The target is a DUF3173 domain-containing protein from Flavobacteriales, possibly just one domain of it.

Target sequence: MKKTNTYEPIDREIVKQMSIDIQAYLVENNLERVKTKDLMPFLIEKGYFPHDRKKGYPLRQILNDLERSEELSLLPQASPEKLEVEREKDKSKKISTYWYFNPVK

Starting nanobody, numbered sequentially along the chain like the target: QVQLQESGGGLVQAGGSLRLSCAGSGRTVSNNNVAWFRQAPGKEREFVSSISRSGSRTVYRDSVKGRFTIARDNAANAVYLQMNSLKPEDTAVYYCAASDTLLRLRYWGQGTQVTVSS

Here is the predicted structure of the unmutated complex.
Amino acid sequence: MKKTNTYEPIDREIVKQMSIDIQAYLVENNLERVKTKDLMPFLIEKGYFPHDRKKGYPLRQILNDLERSEELSLLPQASPEKLEVEREKDKSKKISTYWYFNPVK
Amino acid sequence: QVQLQESGGGLVQAGGSLRLSCAGSGRTVSNNNVAWFRQAPGKEREFVSSISRSGSRTVYRDSVKGRFTIARDNAANAVYLQMNSLKPEDTAVYYCAASDTLLRLRYWGQGTQVTVSS
Repeated sequence: MKKTNTYEPIDREIVKQMSIDIQAYLVENNLERVKTKDLMPFLIEKGYFPHDRKKGYPLRQILNDLERSEELSLLPQASPEKLEVEREKDKSKKISTYWYFNPVK
Repeated sequence: QVQLQESGGGLVQAGGSLRLSCAGSGRTVSNNNVAWFRQAPGKEREFVSSISRSGSRTVYRDSVKGRFTIARDNAANAVYLQMNSLKPEDTAVYYCAASDTLLRLRYWGQGTQVTVSS
């Protein structure tokens, strides 16, 4: 038997409810292009995360996992933007992902 | 080994009430956020309600708002779901789950049947 992981999988039904809550929040407050750090207080208030660190990192972890598993459609408000940035230390280039939230129509 | 157990299900007429309990061993409830889900035959499991570890924050699916109330009693290591004004559409097996983050649920109960007759 293959030893898999020590981590519980992301619950799809909770992600769907979180999407509903995010949509209502964005529409009710007339918001668009919201960054992960700016959603964290709302999401903590709703109980999706216990706390924030690194300005939205817990939400970015979820988003990266959903993208990797090809389940990002469960949270359609979220859009990744991939940008090539130059690393200061050695001038090499890497792709960085930035996440933005918009209401769906 | 059972770490969460639901109870309080049963048969009730439409318009009636039931109170479900989710009890845990150790601190599986008192240390965690708790969510209720339900699943009817042939349907996907759906979220019903959740309560934060402190009890200060609750969430309800729209179709149960105003009819269902979630509450916790951490001294009893339990969470309750008071279900009022029950409808046949509420018929399902109800499950509780607990975790330190709702997005990654660690502990699950085995379910309790709720049947609402018209």

None of these binders has been made or tested, so the structures and binding effects described here are all predictions.

## Two arginines

What happens when the binder takes Arg57Tyr/Arg104Met, in CDR2 and CDR3 respectively? Predicted binding is reduced, and the starting design remains the current lead.

Tyr57 still rests against the target's Glu45 and also reaches Lys46. Met104, however, keeps only the contact with the target's Ile10, giving up arginine's salt bridge to Asp65, its hydrogen bond to the Glu8 backbone and its packing on Tyr7. The binder's Arg106 also leaves Glu8. Losing the polar links is a plausible cause, though the two replacements cannot be separated.

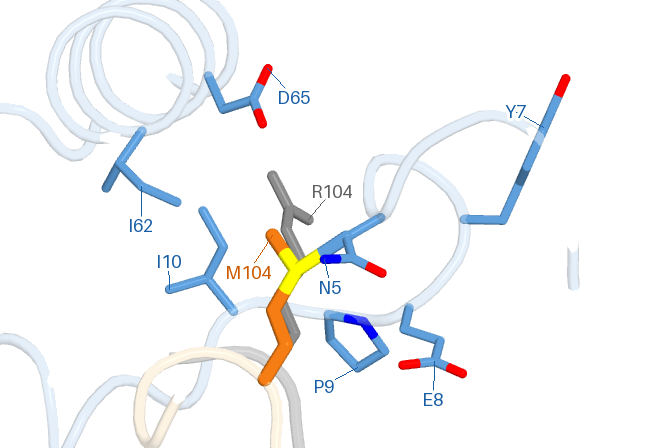
Arg104Met near the target's Glu8, Ile10 and Asp65, with the old side chain in gray, the new one in orange and target residues in blue. Each close-up shows one of several predicted models, with close polar atoms joined by dashes; only those that persist from model to model count as bonds in the text.

## The leucines at 103 and 105

How does CDR3 respond to Leu103Val/Leu105Tyr? Predicted binding is sharply reduced, and the variant is dropped.

In the current lead, Leu103 nestles among the target's Ile14, Val15, Met18, Tyr48, Phe49 and Ile62 and forms a backbone hydrogen bond with Asp11, which Leu105 also touches. The variant has no reliable bound structure. Valine may be too short for this hydrophobic pocket, or tyrosine too bulky beside Asp11.

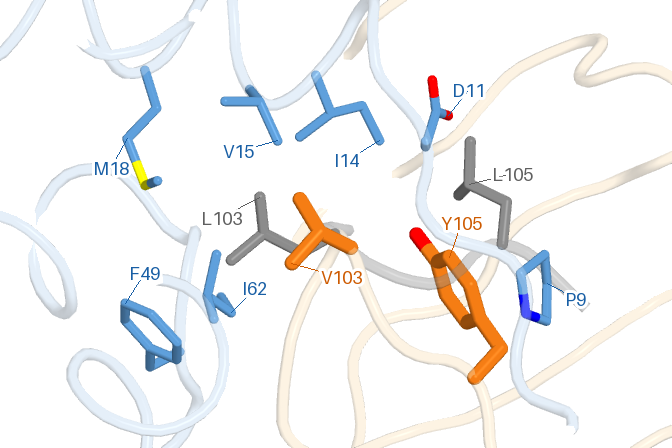
Leu103Val/Leu105Tyr with the target's Asp11, Ile14, Val15, Met18, Phe49 and Ile62.

## A methyl group at 101

Does Thr101Ser, which removes a methyl group from CDR3, make a difference? It greatly reduces predicted binding, so threonine stays.

Thr101 hydrogen-bonds to the backbone of the target's Tyr48. Serine retains a hydroxyl that could do the same, yet the model cannot place this variant with any certainty. The contacts do not explain so large an effect.

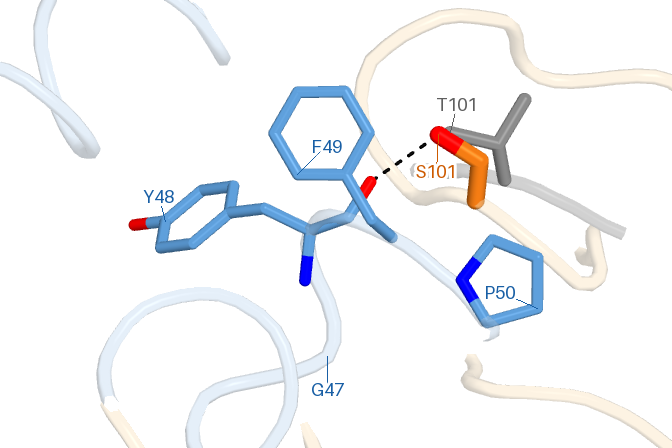
Thr101Ser beside the target's Gly47, Tyr48, Phe49 and Pro50.

## Valine at 57, phenylalanine at 103

What about Arg57Val/Leu103Phe? Predicted binding is reduced, and neither replacement is kept.

Val57 touches the target's Lys46 instead of Glu45. Phe103 reaches most of the pocket but loses Val15 and the backbone bond to Asp11. The binder's framework contacts shift too, with Phe37 leaving the target's Ile14 and Phe47 trading Gln17 for Glu13. The larger ring may be displacing the binder, although Val57 could contribute.

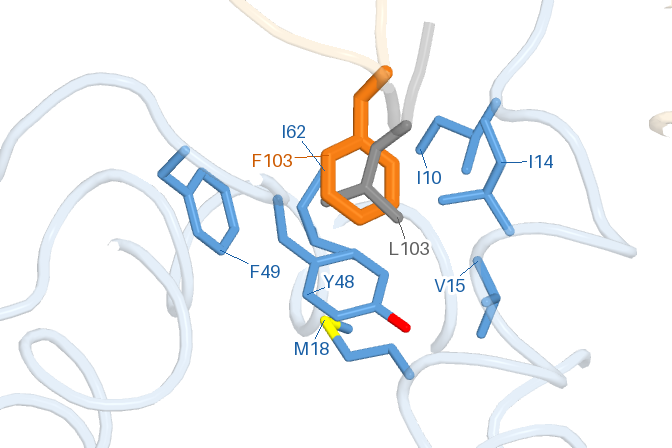
Leu103Phe among the target's Ile14, Val15, Met18, Tyr48, Phe49 and Ile62.

## Two polar residues in CDR3

Where does Thr101Met/Arg104Tyr leave the binder? Its predicted binding is much reduced, and the current lead stands.

No dependable complex emerges. Methionine has no hydroxyl to offer the target's Tyr48 backbone, and tyrosine has no positive charge to pair with Asp65. Either loss could matter.

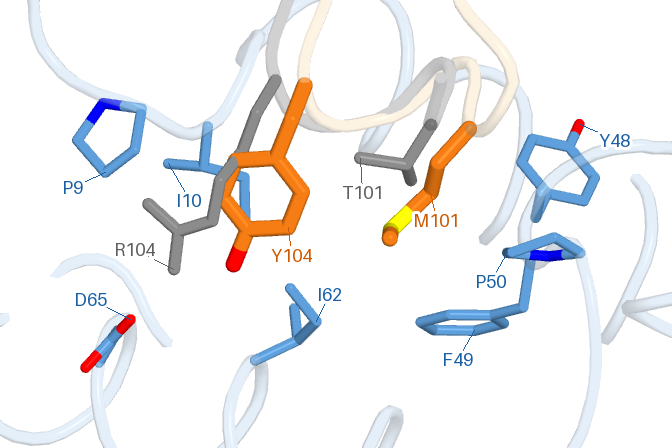
Thr101Met/Arg104Tyr near the target's Ile10, Tyr48, Pro50 and Asp65.

## Tyrosine at 57, isoleucine at 100

What does Arg57Tyr/Asp100Ile do? Predicted binding is improved, and this variant becomes the current lead.

Tyr57 lies against the target's Glu45, as arginine did. In CDR3, Asp100 only grazed the target's Pro50, whereas Ile100 packs against it. A hydrocarbon side chain should suit proline's nonpolar ring better than a carboxylate does. That makes Ile100 a likely contributor, but neither replacement is tried alone.

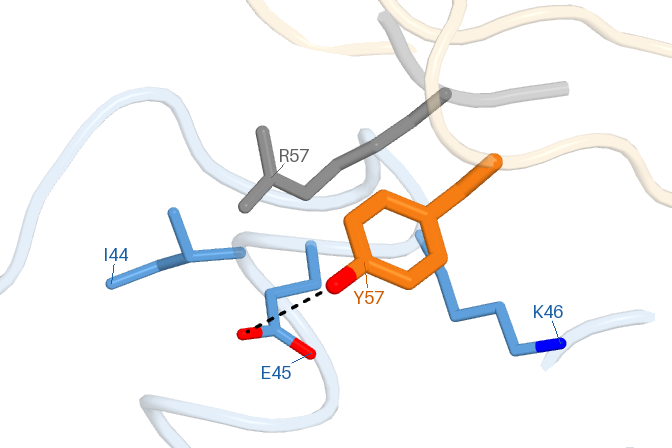
Arg57Tyr next to the target's Ile44, Glu45 and Lys46.

## Positions 33 and 53

How do CDR1 and CDR2 take to Asn33Asp/Arg53Gln? Predicted binding is heavily reduced, so both replacements are discarded.

Asn33 touches the target's Gly47 and hydrogen-bonds to its backbone, while Arg53 merely brushes Pro50. The variant's position on the target is unresolved. Aspartate lacks asparagine's side-chain hydrogen-bond donor, and both replacements make the binder more negative near a site with several acidic residues, which may account for the result.

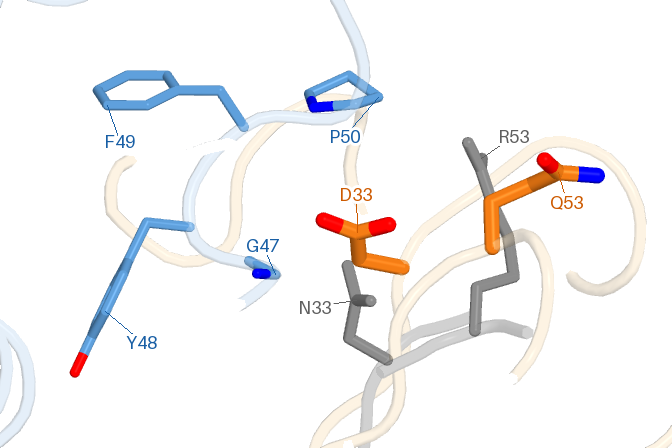
Asn33Asp/Arg53Gln alongside the target's Gly47, Tyr48, Phe49 and Pro50.

## Positions 57 and 106

What follows from Tyr57Arg/Arg106Asn, which moves an arginine from CDR3 to CDR2? Predicted binding is greatly reduced, and the current lead is retained.

Tyr57 had rested on the target's Glu45, and Arg106 was only just within reach of Glu8. No trustworthy arrangement is found for the variant. Since the starting design accommodates Arg57, suspicion falls on Asn106, but so faint a contact hardly explains the drop.

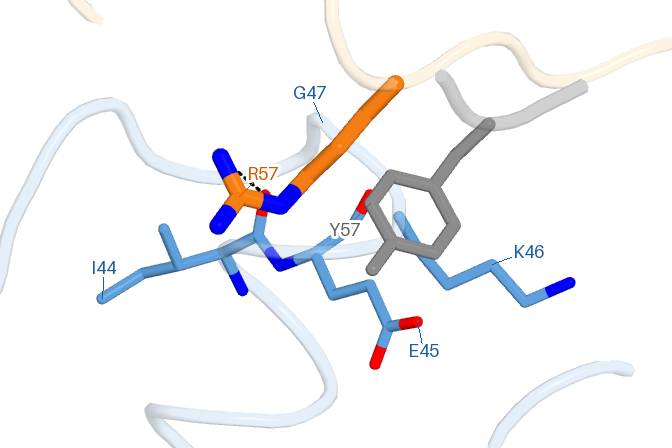
Tyr57Arg by the target's Ile44, Glu45, Lys46 and Gly47.

## Positions 53 and 59

What is the effect of Arg53Val/Val59Trp in CDR2? Predicted binding is reduced by a wide margin, and the variant is set aside.

Val59 sits against Gln17 on a target helix, and Arg53 has little contact beyond skimming Pro50. The variant yields no convincing complex. Tryptophan may overcrowd the space by Gln17, though the loss of Arg53's charge could also matter.

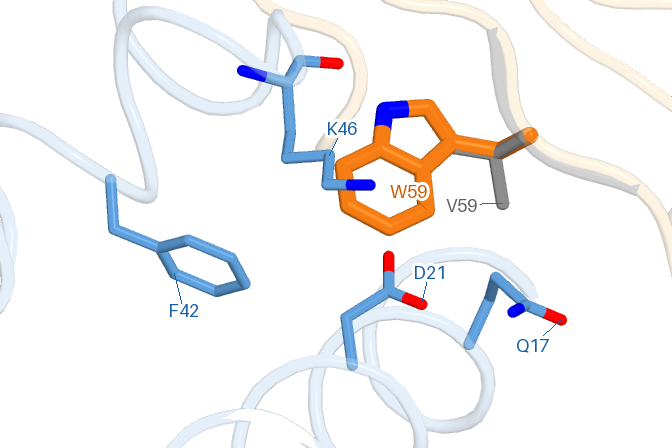
Val59Trp laid onto the earlier design's pose, near the target's Gln17, Asp21, Phe42 and Lys46.

## Isoleucine at 103, lysine at 105

How does Leu103Ile/Leu105Lys fare? Predicted binding is far reduced, so both leucines remain.

The model finds no secure fit. Isoleucine matches leucine in size but branches nearer the backbone, which may suit neither the target's pocket nor the backbone bond to Asp11. Lys105 could in principle pair with Asp11, but it also removes a hydrophobic side chain, and its share of the result is unknown.

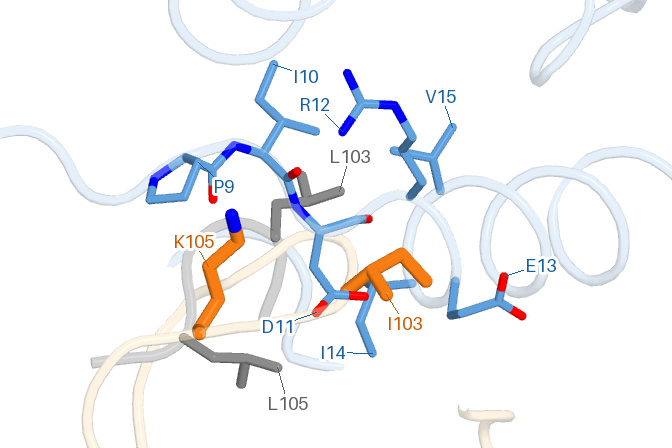
Leu103Ile/Leu105Lys laid onto the earlier design's pose, with the target's Ile10, Asp11, Ile14 and Val15.

## Histidine at 103, glutamate at 104

What comes of Leu103His/Arg104Glu in CDR3? Predicted binding is steeply reduced, leaving the current lead in place.

Where this variant would sit is unclear. If it stayed in place, a polar histidine ring would occupy the target's hydrophobic pocket, and Glu104 would face the like charge of the target's Asp65, where arginine makes a salt bridge. Both are probably unfavorable.

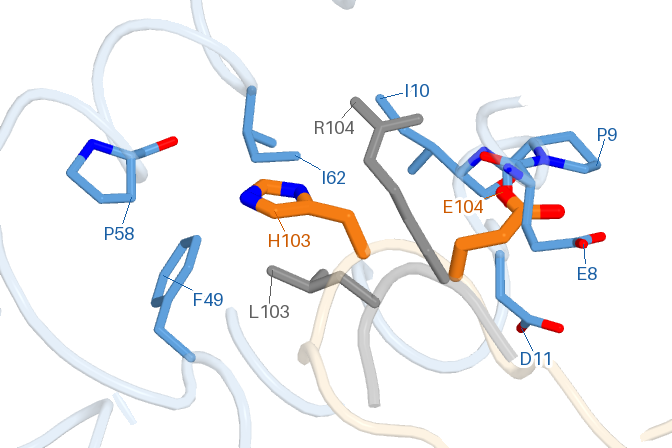
Leu103His/Arg104Glu laid onto the earlier design's pose, near the target's Glu8, Ile10, Asp11, Phe49 and Ile62.

## Histidine at 52

What does Ser52His bring to CDR2? It improves predicted binding and is carried forward as the current lead.

Ser52 scarcely reaches the target's Glu45. The longer histidine hydrogen-bonds to the backbone of the target's Ile44, and this added anchor probably helps. Elsewhere, the binder's framework Glu44 regains a salt bridge to the target's Lys16, while the binder's Asn33 stops packing against Gly47.

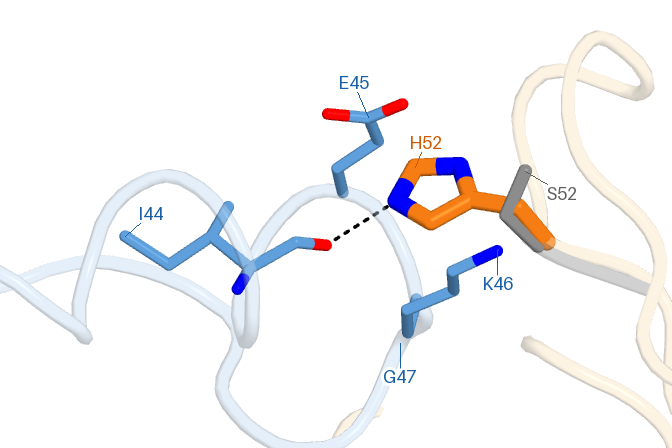
Ser52His beside the target's Ile44, Glu45, Lys46 and Gly47.

## Phenylalanine at 52, isoleucine at 59

And with His52Phe/Val59Ile, also in CDR2? Predicted binding is markedly reduced, and the variant goes no further.

No well-defined complex results. Phenylalanine keeps a ring but cannot make histidine's hydrogen bond to the target's Ile44, and isoleucine adds bulk where valine meets Gln17. The design with Ser52 held its position without that bond, so crowding may be involved too.

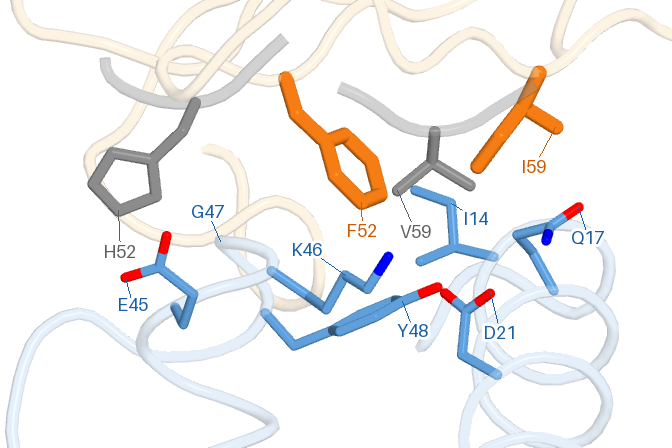
His52Phe/Val59Ile with the target's Gln17, Asp21, Glu45 and Lys46.

## Tryptophan at 102

How does the binder respond to Leu102Trp in CDR3? This single replacement reduces predicted binding severely and is not kept.

Leu102 fits between the target's Ile14, Gly47 and Tyr48, and its backbone hydrogen-bonds to that of Gly47. With tryptophan, the binder cannot be placed reliably. The double ring is probably too large for this space.

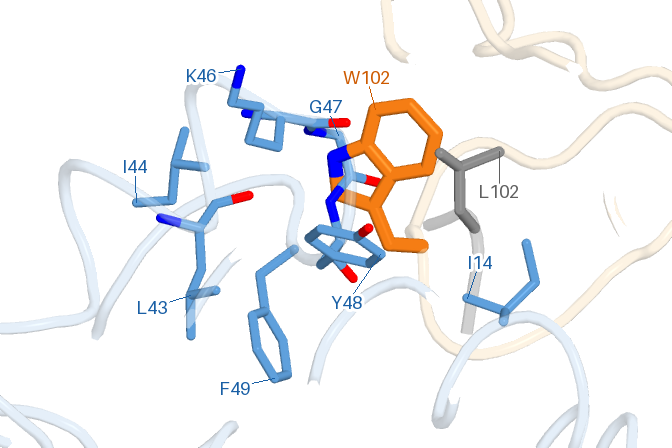
Leu102Trp laid onto the earlier design's pose, among the target's Ile14, Gly47, Tyr48 and Phe49.

## Serines at 57 and 101

What happens with Tyr57Ser/Thr101Ser? Predicted binding is improved, and both serines enter the current lead.

Ser57 maintains the contact with the target's Glu45 and adds a hydrogen bond to its backbone. Ser101 preserves threonine's bond to the target's Tyr48 backbone. The new bond at 57 is a plausible source of the gain, though it is not isolated. Thr101Ser alone greatly reduced predicted binding in the starting design, so its effect seems to depend on the surrounding residues.

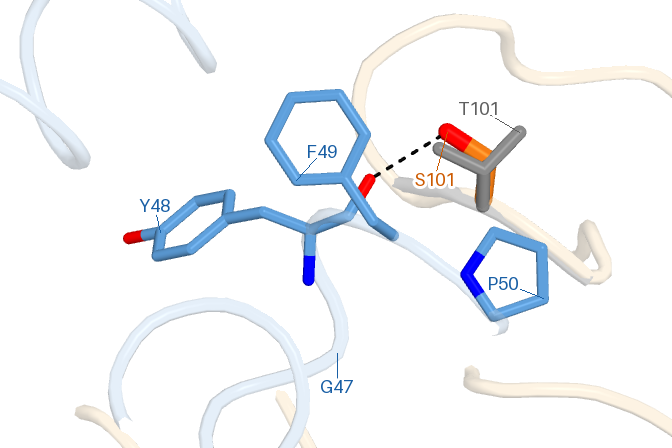
Thr101Ser near the target's Gly47, Tyr48, Phe49 and Pro50.

## Asparagine at 52

Does His52Asn alter anything? Predicted binding is essentially unchanged, and histidine stays.

Asn52 hydrogen-bonds to the backbone of the target's Glu45, whereas histidine bonds to Ile44 and leans on Glu45. The binder's Ser56 gains a hydrogen bond to Glu45, and its Asn33 packs against Gly47 again. One set of contacts appears to compensate for the other.

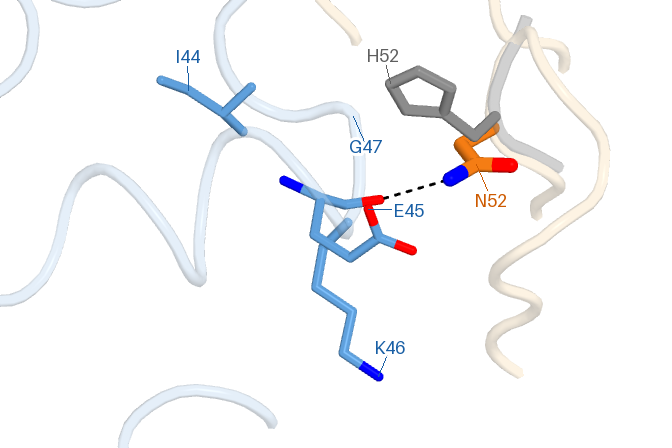
His52Asn next to the target's Ile44, Glu45, Lys46 and Gly47.

## Tyrosine at 102

What does Leu102Tyr do to the current lead? Predicted binding is strongly reduced, so leucine is retained.

Tyr102 touches only the target's Tyr48, losing Ile14, Gly47 and the backbone hydrogen bond. The binder's Ser57 also stops packing on Glu45. As with tryptophan, an aromatic side chain seems not to fit where leucine does.

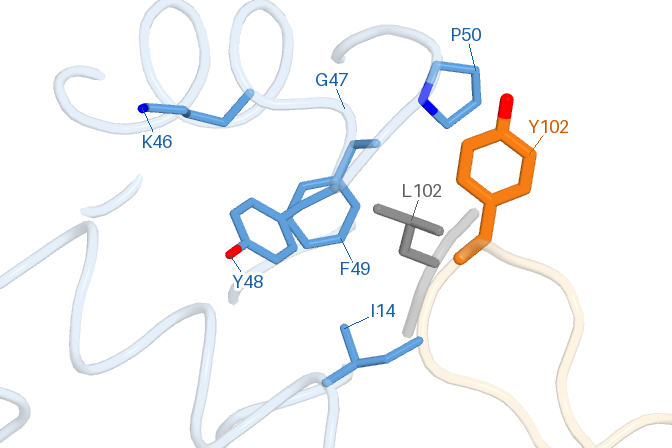
Leu102Tyr with the target's Ile14, Gly47, Tyr48 and Phe49.

## What the predictions favor

The best design overall carries Ser52His/Arg57Ser/Asp100Ile/Thr101Ser. Its predicted binding is greatly improved over the start, and its interface is modelled with confidence.

Final sequence: QVQLQESGGGLVQAGGSLRLSCAGSGRTVSNNNVAWFRQAPGKEREFVSSIHRSGSSTVYRDSVKGRFTIARDNAANAVYLQMNSLKPEDTAVYYCAASISLLRLRYWGQGTQVTVSS

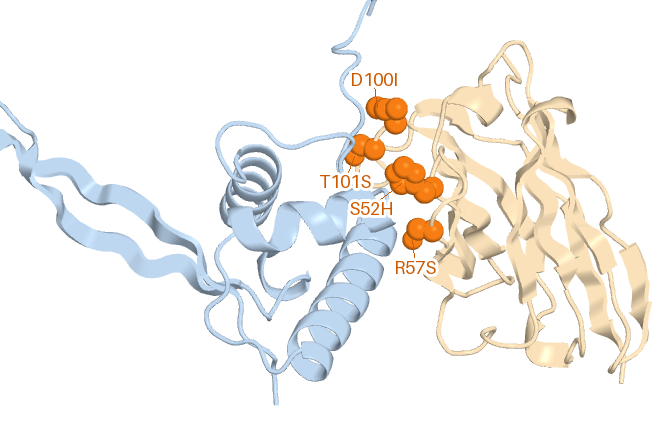
The whole final complex, with the target in pale blue, the binder in pale orange and the side chains that differ from the start as orange spheres.

The predictions favor a hydrophobic CDR3 core: Leu103 in the target's pocket around Ile14, Met18 and Phe49, Leu102 against Gly47 and Tyr48, and Ile100 on Pro50. The binder's framework Phe37 and Phe47 also cover the target's Ile14. Around this core, charges pair up, with the binder's Arg104, Arg45 and Glu44 meeting the target's Asp65, Asp11 and Lys16 respectively.

The target's backbone from Ile44 to Tyr48 calls for hydrogen-bonding side chains, supplied by the binder's Asn33, histidine or asparagine at 52, Ser57 and a small hydroxyl residue at 101, where the choice between serine and threonine depends on context.

The clearest thing to avoid is a large aromatic residue at 102. Predicted binding is also reduced in every variant that replaces the binder's Leu103, Arg104 or Leu105, enlarges Val59, or removes Asn33, Arg53 or Arg106. Those replacements all come in pairs, so the case for preserving any one of these residues is less certain.